The starting design is a 93-residue minibinder set against an NAD(P)-binding Rossmann-like domain-containing protein from Duganella. Its second strand runs along a target strand, and its two helices meet the surrounding surface. All structures here are predictions, and each effect on binding is a computed judgement of the modelled interface, not a measurement.

Target sequence: MNAISFHVAVVGASSAGLACAQLLRDCGGSVSMFDPAQGATILDIWHDEGWRLASREQGTSTGRHDALVLALPAMKAVELLEPLLPMTAMRAFTMAPSRDNCLWLPAVHVGLCGDWLCSGKVRDGALSGRALAARLLHDRATLTTSSSYN

Starting design: SEEKRLAAIYWDEDEDGNIVSASMFVFESQAELDALNKFLKEMKGWDGYIEVELTEEEAEEIHRLIQKLRKGTITKEERKKLKKLIEEKKKEQ

A model of the two together, with the target as the first chain:
């Protein structure tokens, strides 16, 4: 088992967020969960060699995360991402459901999950969260080719 | 500052040339920046765009100004400073 450090911020402790976080942790990922119920209401995100977050209660987080998961209702996810992305991207986010049951943006390492993204007959947040974790883990493995060992 | 930070800056302007929205992404590599550009070109929507190398101090100041712009707490002087910093970096290209 390759123990590659990979830090993920999961915003939203929904069934999707919890399932995503669990699968990531099971595969060796470091996951920070942010949810209002635990005093971490995320108000702002930005990219600075990784994802940084600011919460209402605690201000700017101390760490940078390699990936960001928004396990939120569609409109909440759009509110956080809209300042960072062009309007046409925002339109694409509102055109759910997704054939992949999640939405993964590899160029910026941002993923969205939630039952609103499920394309099947059963809308299942946990399914969406696991689908996103799988996409993220696949891309993390392909991005580790820049390992410090030569 | 010795180390340069690789960034992409996007912005919109009003009719008077004031910056009304902006975003900055700072990357570890050119490959990451190139992937973002491909993604953003497909989406369209920004009035201005620049790839720049910034000192740590420049990146921190631009980030601070962009955050104030997004929160609506930016002053007129700070908005002019943000535009001036972007224009200076455009001339260095």
């Amino acid at each position: 088992m390759n123990a590659i450090s990979f830090h993920v911020a999961v915003v939203g402790a929904s069934s999707a967020g919890l399932a995503c976080a669990q699968l990531l942790r099971d595969c060796g990922g470091s996951v920070s969960m942010f949810d209002p119920a635990q005093g971490a209401t995320i108000l702002d995100i930005w990219h600075d060699e990784g994802w940084r977050l600011a919460s209402r209660e605690q201000g700017t987080s101390t760490g940078r995360h390699d990936a960001l998961v928004l396990a939120l209702p569609a409109m909440k996810a759009v509110e956080l991402l809209e300042p960072l992305l062009p309007m046409t991207a925002m339109r694409a986010f509102t055109m759910a459901p997704s054939r992949d049951n999640c939405l993964w943006l590899p160029a910026v390492h941002v993923g969205l999950c939630g039952d609103w993204l499920c394309s099947g007959k059963v809308r299942d947040g946990a399914l969406s969260g696991r689908a996103l974790a799988a996409r993220l883990l696949h891309d993390r493995a392909t991005l580790t080719t820049s390992s410090s060992y030569n | 500052s010795e180390e340069k930070r690789l960034a992409a800056i996007y912005w919109d302007e009003d009719e008077d040339g004031n910056i009304v929205s902006a975003s900055m992404f700072v990357f570890e590599s050119q490959a990451e920046l190139d992937a973002l550009n491909k993604f953003l070109k497909e989406m369209k929507g920004w009035d201005g765009y620049i790839e720049v190398e910034l000192t740590e101090e420049e990146a921190e100041e631009i980030h601070r100004l962009i955050q104030k712009l997004r929160k609506g707490t930016i002053t007129k002087e700070e908005r002019k400073k943000l535009k001036k910093l972007i224009e200076e970096k455009k001339k260095e290209q």

The binder's Val26 forms backbone hydrogen bonds with target His47 and Glu49, while its Phe25 rests against that histidine. Binder Phe39, Leu40, Met43 and Trp46 cover a nonpolar patch that includes target Leu85, Pro86 and Ala107. From the binder's second helix, His63, Gln67 and Arg70 reach target Trp46, Asp44 and Pro83, respectively. Each variant alters the working design, meaning the best binder so far, and is compared with it.

## Variant 1: L36I and L40R

Together, L36I and L40R are predicted to weaken binding and are dropped. In the first helix, binder Leu36 grazes target Ala107 and Val108, and binder Leu40 lies against target Pro86. The variant cannot be placed reliably. A charge may suit this nonpolar patch poorly, but neither change is tested alone.

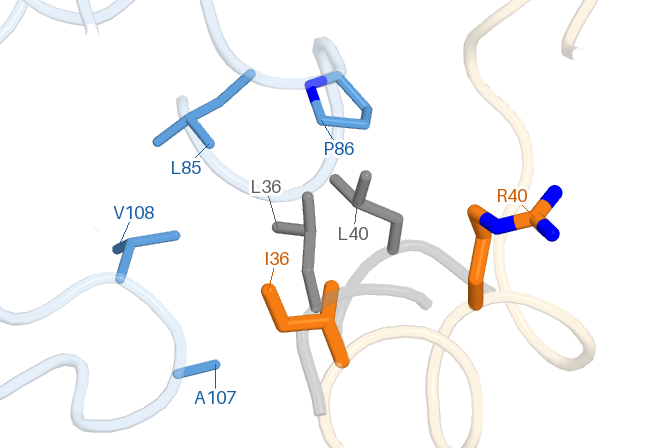
L36I and L40R overlaid on the earlier pose, with old side chains gray, new ones orange, and target Leu85, Pro86, Ala107 and Val108 blue. Each close-up shows one of several predicted models, with close polar atoms joined by dashes; some don't hold up in repeat predictions, and the text doesn't count them.

## Variant 2: S21R

Predicted affinity increases with S21R, which enters the working design. On the second strand, serine makes no consistent target contact, whereas arginine hydrogen-bonds to the backbone of target Glu82 and Leu85. Its length probably brings otherwise distant carbonyls within reach.

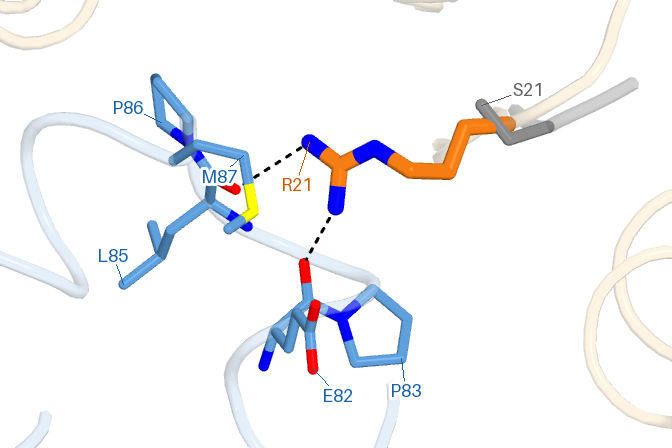
S21R beside target Glu82, Leu85 and Met87.

## Variant 3: F25V

With F25V, computed binding goes down sharply, so phenylalanine stays. Its ring contacts target His47, Trp51 and Val108 from the second strand. The variant has no dependable placement, but valine is plausibly too small to span these residues.

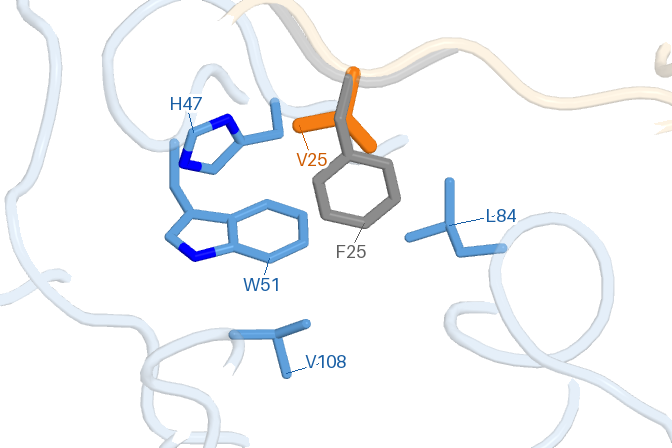
F25V overlaid on the earlier pose, near target His47, Trp51 and Val108.

## Variant 4: L40M

L40M makes the modelled interaction much stronger and is kept. Methionine retains leucine's contact with target Pro86 and adds Leu85, while binder Ser23 gains a hydrogen bond to the backbone of target Leu84. A flexible, unbranched side chain seems to follow this nonpolar surface more closely.

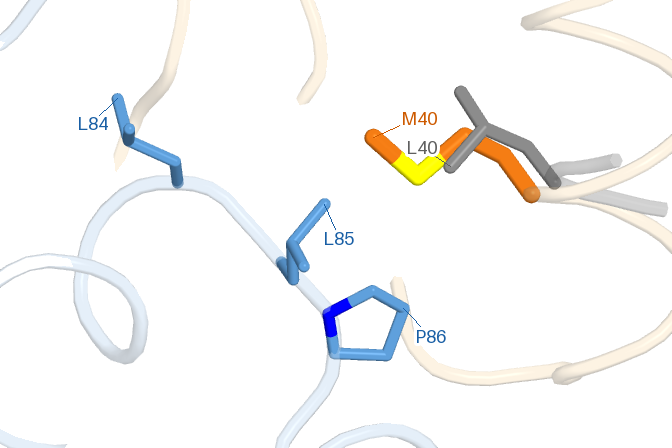
L40M with target Leu84, Leu85 and Pro86.

## Variant 5: G45Y

G45Y lowers predicted affinity and is set aside. Tyrosine lies against target Pro86 and Thr88, which glycine only brushes, but binder Ser23 loses its bond to target Leu84. The binder's loop may need glycine's backbone freedom more than extra contact.

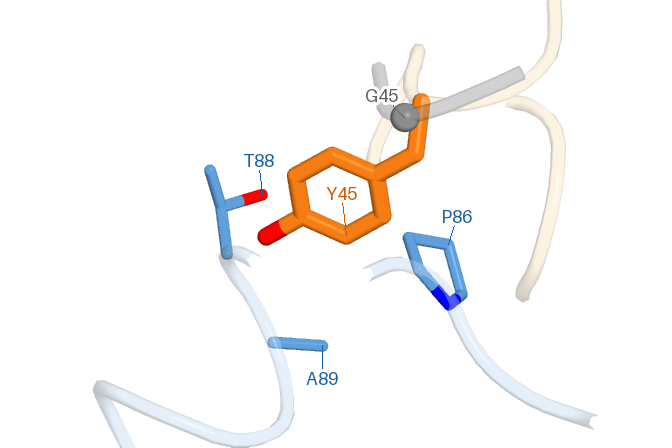
G45Y near target Pro86, Thr88 and Ala89.

## Variant 6: V26E and E28D

The pair V26E and E28D is predicted to weaken binding greatly, and neither is retained. Binder Val26 pairs with the backbone of target His47 and Glu49 and touches Asp48, while binder Glu28 sits near target Glu49. No reliable pose emerges, though an added negative charge beside these acids would plausibly be repelled.

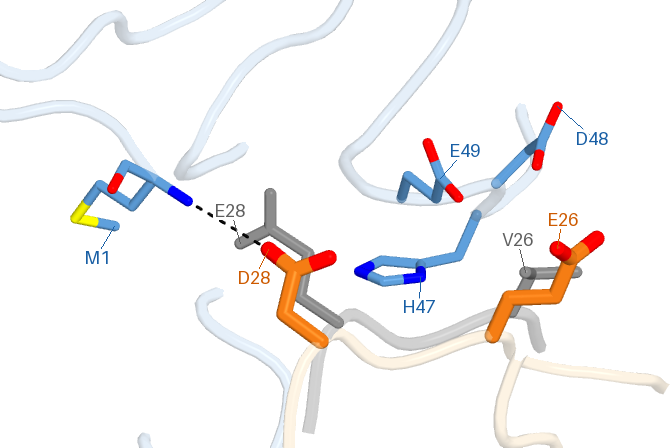
V26E and E28D with target His47, Asp48 and Glu49.

## Variant 7: R70M

Computed binding falls steeply with R70M, so arginine remains. Methionine preserves the contact with target Pro83 but loses the salt bridge to Asp44 and the hydrogen bond to the Leu80 backbone. Nonpolar contact alone appears insufficient at this second-helix position.

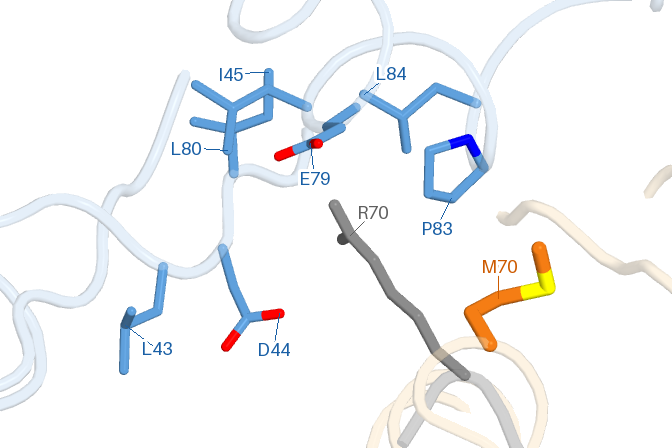
R70M among target Asp44, Leu80 and Pro83.

## Variant 8: V26I and H63K

Combining V26I with H63K leaves the modelled interaction much weaker, and both are discarded. Isoleucine keeps valine's strand contacts. Lysine trades histidine's contact with target Trp46 for a salt bridge to Asp48, an acid that binder Glu60 now approaches. Lost packing, repulsion or isoleucine's bulk could each contribute.

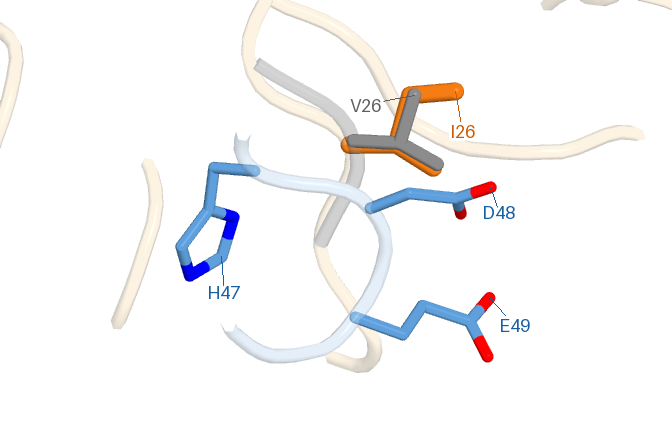
V26I alongside target His47, Asp48 and Glu49.

## Variant 9: F25W

F25W is predicted to strengthen binding and is carried forward. Tryptophan maintains contact with target His47 and Trp51 and also reaches Leu84, Leu85 and Val108. Read alongside the valine result, this suggests a site that rewards a broad aromatic surface.

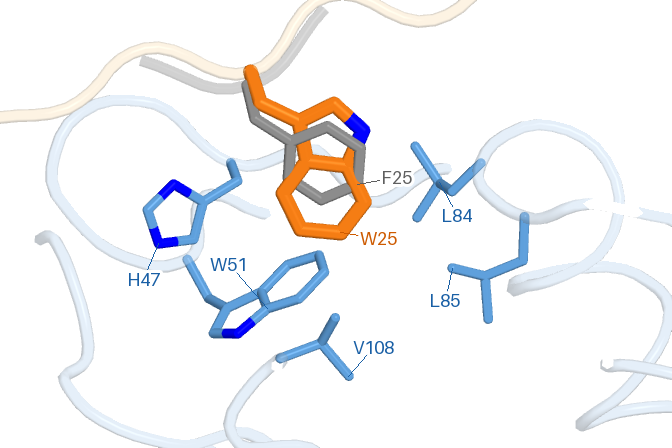
F25W with target His47, Trp51, Leu84, Leu85 and Val108.

## Variant 10: E28R

Predicted affinity is essentially unchanged by E28R, which is not adopted. Arginine removes a like-charge pairing between this binder loop and target Glu49 and bonds to that residue's backbone. Binder Phe27, however, loses contact with target His47, perhaps offsetting the benefit.

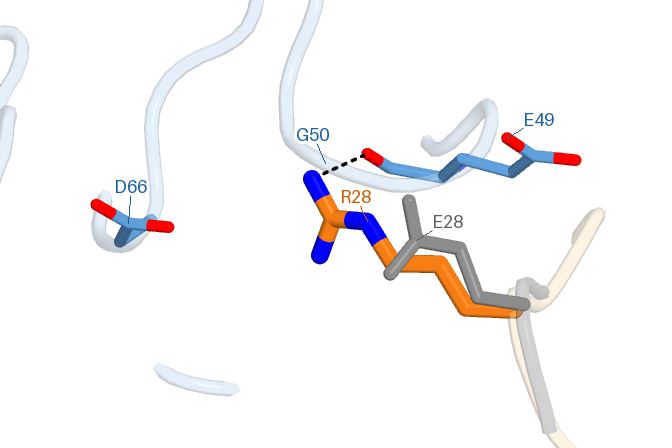
E28R near target Glu49, Gly50 and Asp66.

## Variant 11: E28K and A59K

Computed binding goes up with E28K and A59K, and both join the working design. Binder Lys28 touches target Glu49 without glutamate's like charge. In the second helix, where alanine had no stable contact, Lys59 forms a salt bridge with target Asp48, although it also nears target Arg64. Binder Arg5 loses its bridge to that aspartate, and binder Glu60 comes close to it. Better overall charge matching is a likely explanation, but the credit cannot be divided.

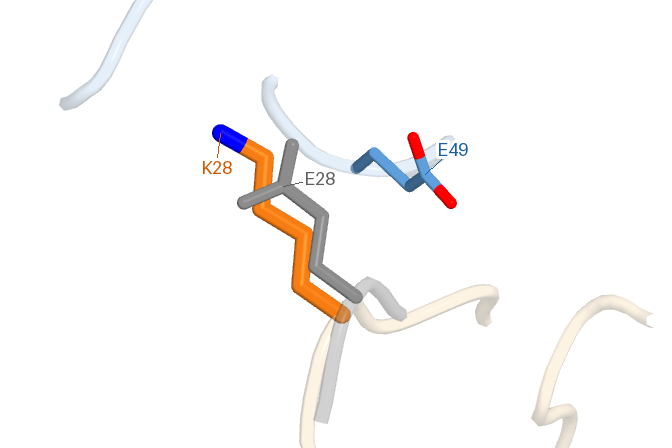
E28K beside target Glu49.

## Variant 12: K28R

K28R leaves the modelled interaction about as strong, so lysine stays. Arginine keeps the contact with target Glu49 and adds a hydrogen bond to its backbone, yet either basic residue seems to serve.

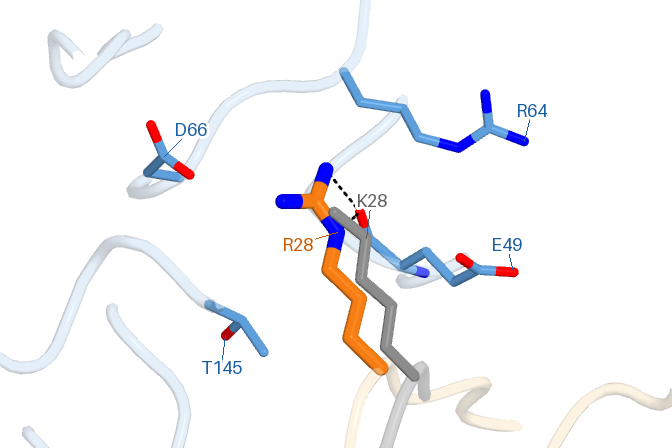
K28R with target Glu49, Arg64 and Asp66.

## Variant 13: L36A and K44G

When L36A accompanies K44G, predicted affinity increases, and both are kept. Binder Ala36, like the leucine, only skims the target around Val108, and binder Gly44 gives up a backbone hydrogen bond to target Thr88. Elsewhere, binder Phe39 gains target Phe93, and binder Trp25 replaces Ser23 in bonding to the backbone of target Leu84. Smaller residues may let the interface resettle, but these mixed contacts offer no clear explanation.

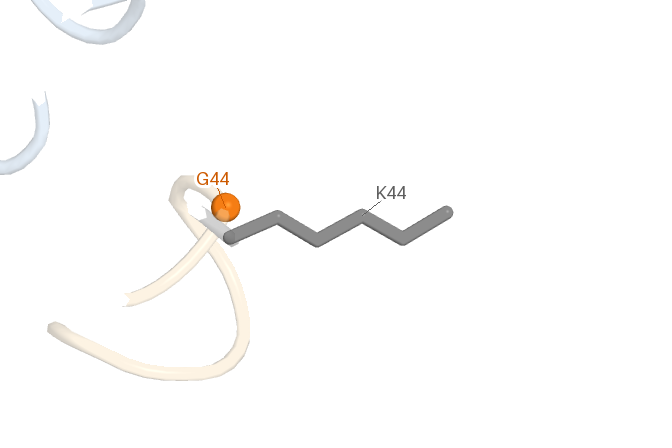
K44G, with no target residue near enough to draw.

## Variant 14: W25I and Q67R

W25I with Q67R sends computed binding far down, and the pair is rejected. Isoleucine gives up tryptophan's broad contacts and scarcely reaches target His47, whose backbone pairing with binder Val26 is also lost. Binder Arg67 gains a salt bridge to target Asp44 and contact with target Trp46. The missing ring is the likelier cause, given F25V, though it is not isolated here.

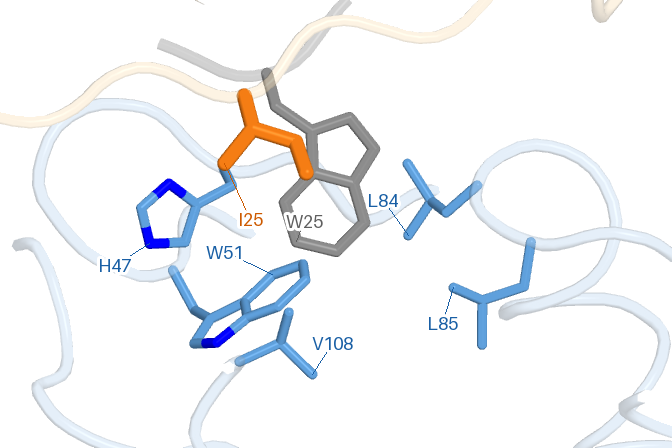
W25I among target His47, Trp51, Leu84 and Val108.

## Variant 15: R70Y

R70Y has little effect on predicted affinity, and the working design stands. Tyrosine loses the salt bridge to target Asp44 but still meets Pro83 and hydrogen-bonds to the backbone at Glu79 instead of Ile45 and Leu80. The contrast with methionine suggests that hydrogen bonding matters more here than charge.

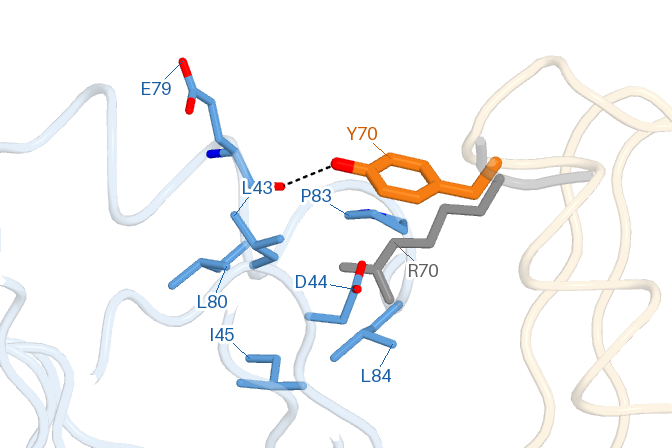
R70Y with target Asp44, Glu79 and Pro83.

## Variant 16: W46F

Computed binding holds steady under W46F, which is not taken up. In this binder loop, phenylalanine loses target Leu84 but still covers Leu85 and Pro86. The smaller ring appears adequate, perhaps helped by binder Ser23 regaining its bond to target Leu84.

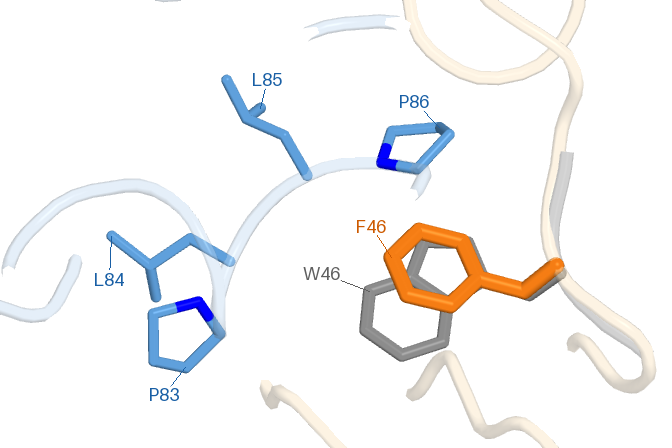
W46F beside target Leu84, Leu85 and Pro86.

## Variant 17: H63M

With H63M, the modelled interaction is much the same, and histidine is retained. Methionine preserves the contact with target Trp46 and adds one with Asp48, to no evident benefit.

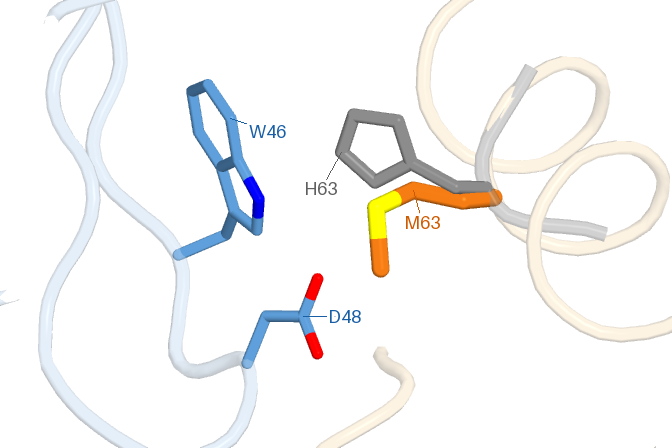
H63M near target Trp46 and Asp48.

## Variant 18: H63F

H63F is predicted to leave binding about level and is not kept. Phenylalanine also meets target Trp46 and Asp48, while binder Arg70 loses its bond to target Ile45. Covering the target tryptophan seems to matter more than which side chain does so.

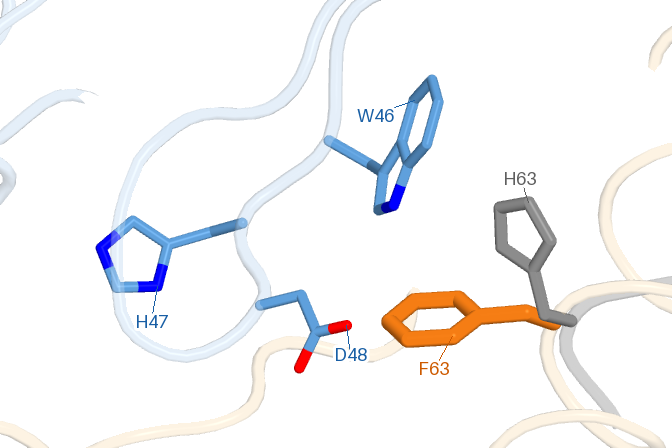
H63F with target Trp46, His47 and Asp48.

## The resulting design

The best design overall is variant 13, which carries S21R, F25W, E28K, L36A, L40M, K44G and A59K. Its interface is confidently modelled, and its predicted binding is much stronger than that of the start.

Final design: SEEKRLAAIYWDEDEDGNIVRASMWVFKSQAELDAANKFMKEMGGWDGYIEVELTEEEKEEIHRLIQKLRKGTITKEERKKLKKLIEEKKKEQ

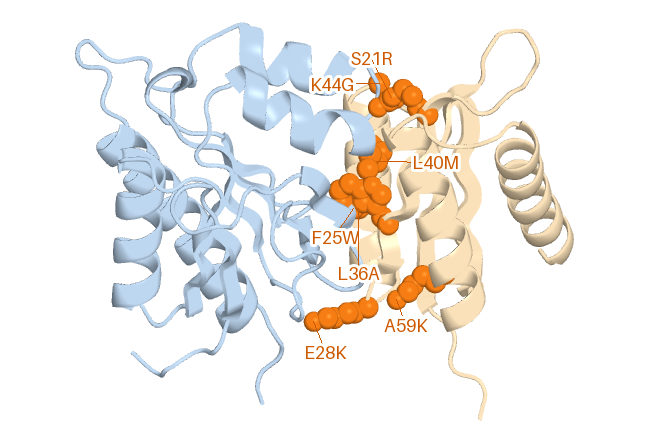
The final complex, with the target pale blue, the binder pale orange and side chains that differ from the start as orange spheres.

The predictions favor a binder whose second strand pairs, through Val26, with the backbone of target His47 and Glu49. That strand does best with a large aromatic at position 25, preferably tryptophan, and a long hydrogen-bond donor such as arginine at 21. The nonpolar surface around target Leu85 and Pro86 favors methionine at binder position 40 and accepts either tryptophan or phenylalanine at 46. In the second helix, position 70 appears to need both packing and hydrogen bonding, and position 63 a side chain that covers target Trp46. Lysines at binder positions 28 and 59, facing the target's acidic loop, are favored as a pair, as are small residues at 36 and 44.

The predictions argue against aliphatic residues at binder position 25, tyrosine in place of Gly45 and a purely nonpolar residue at 70. Less certainly, because the evidence comes from paired changes, they also discourage a charge at 40, lysine at 63 and further acidity opposite target Asp48 and Glu49.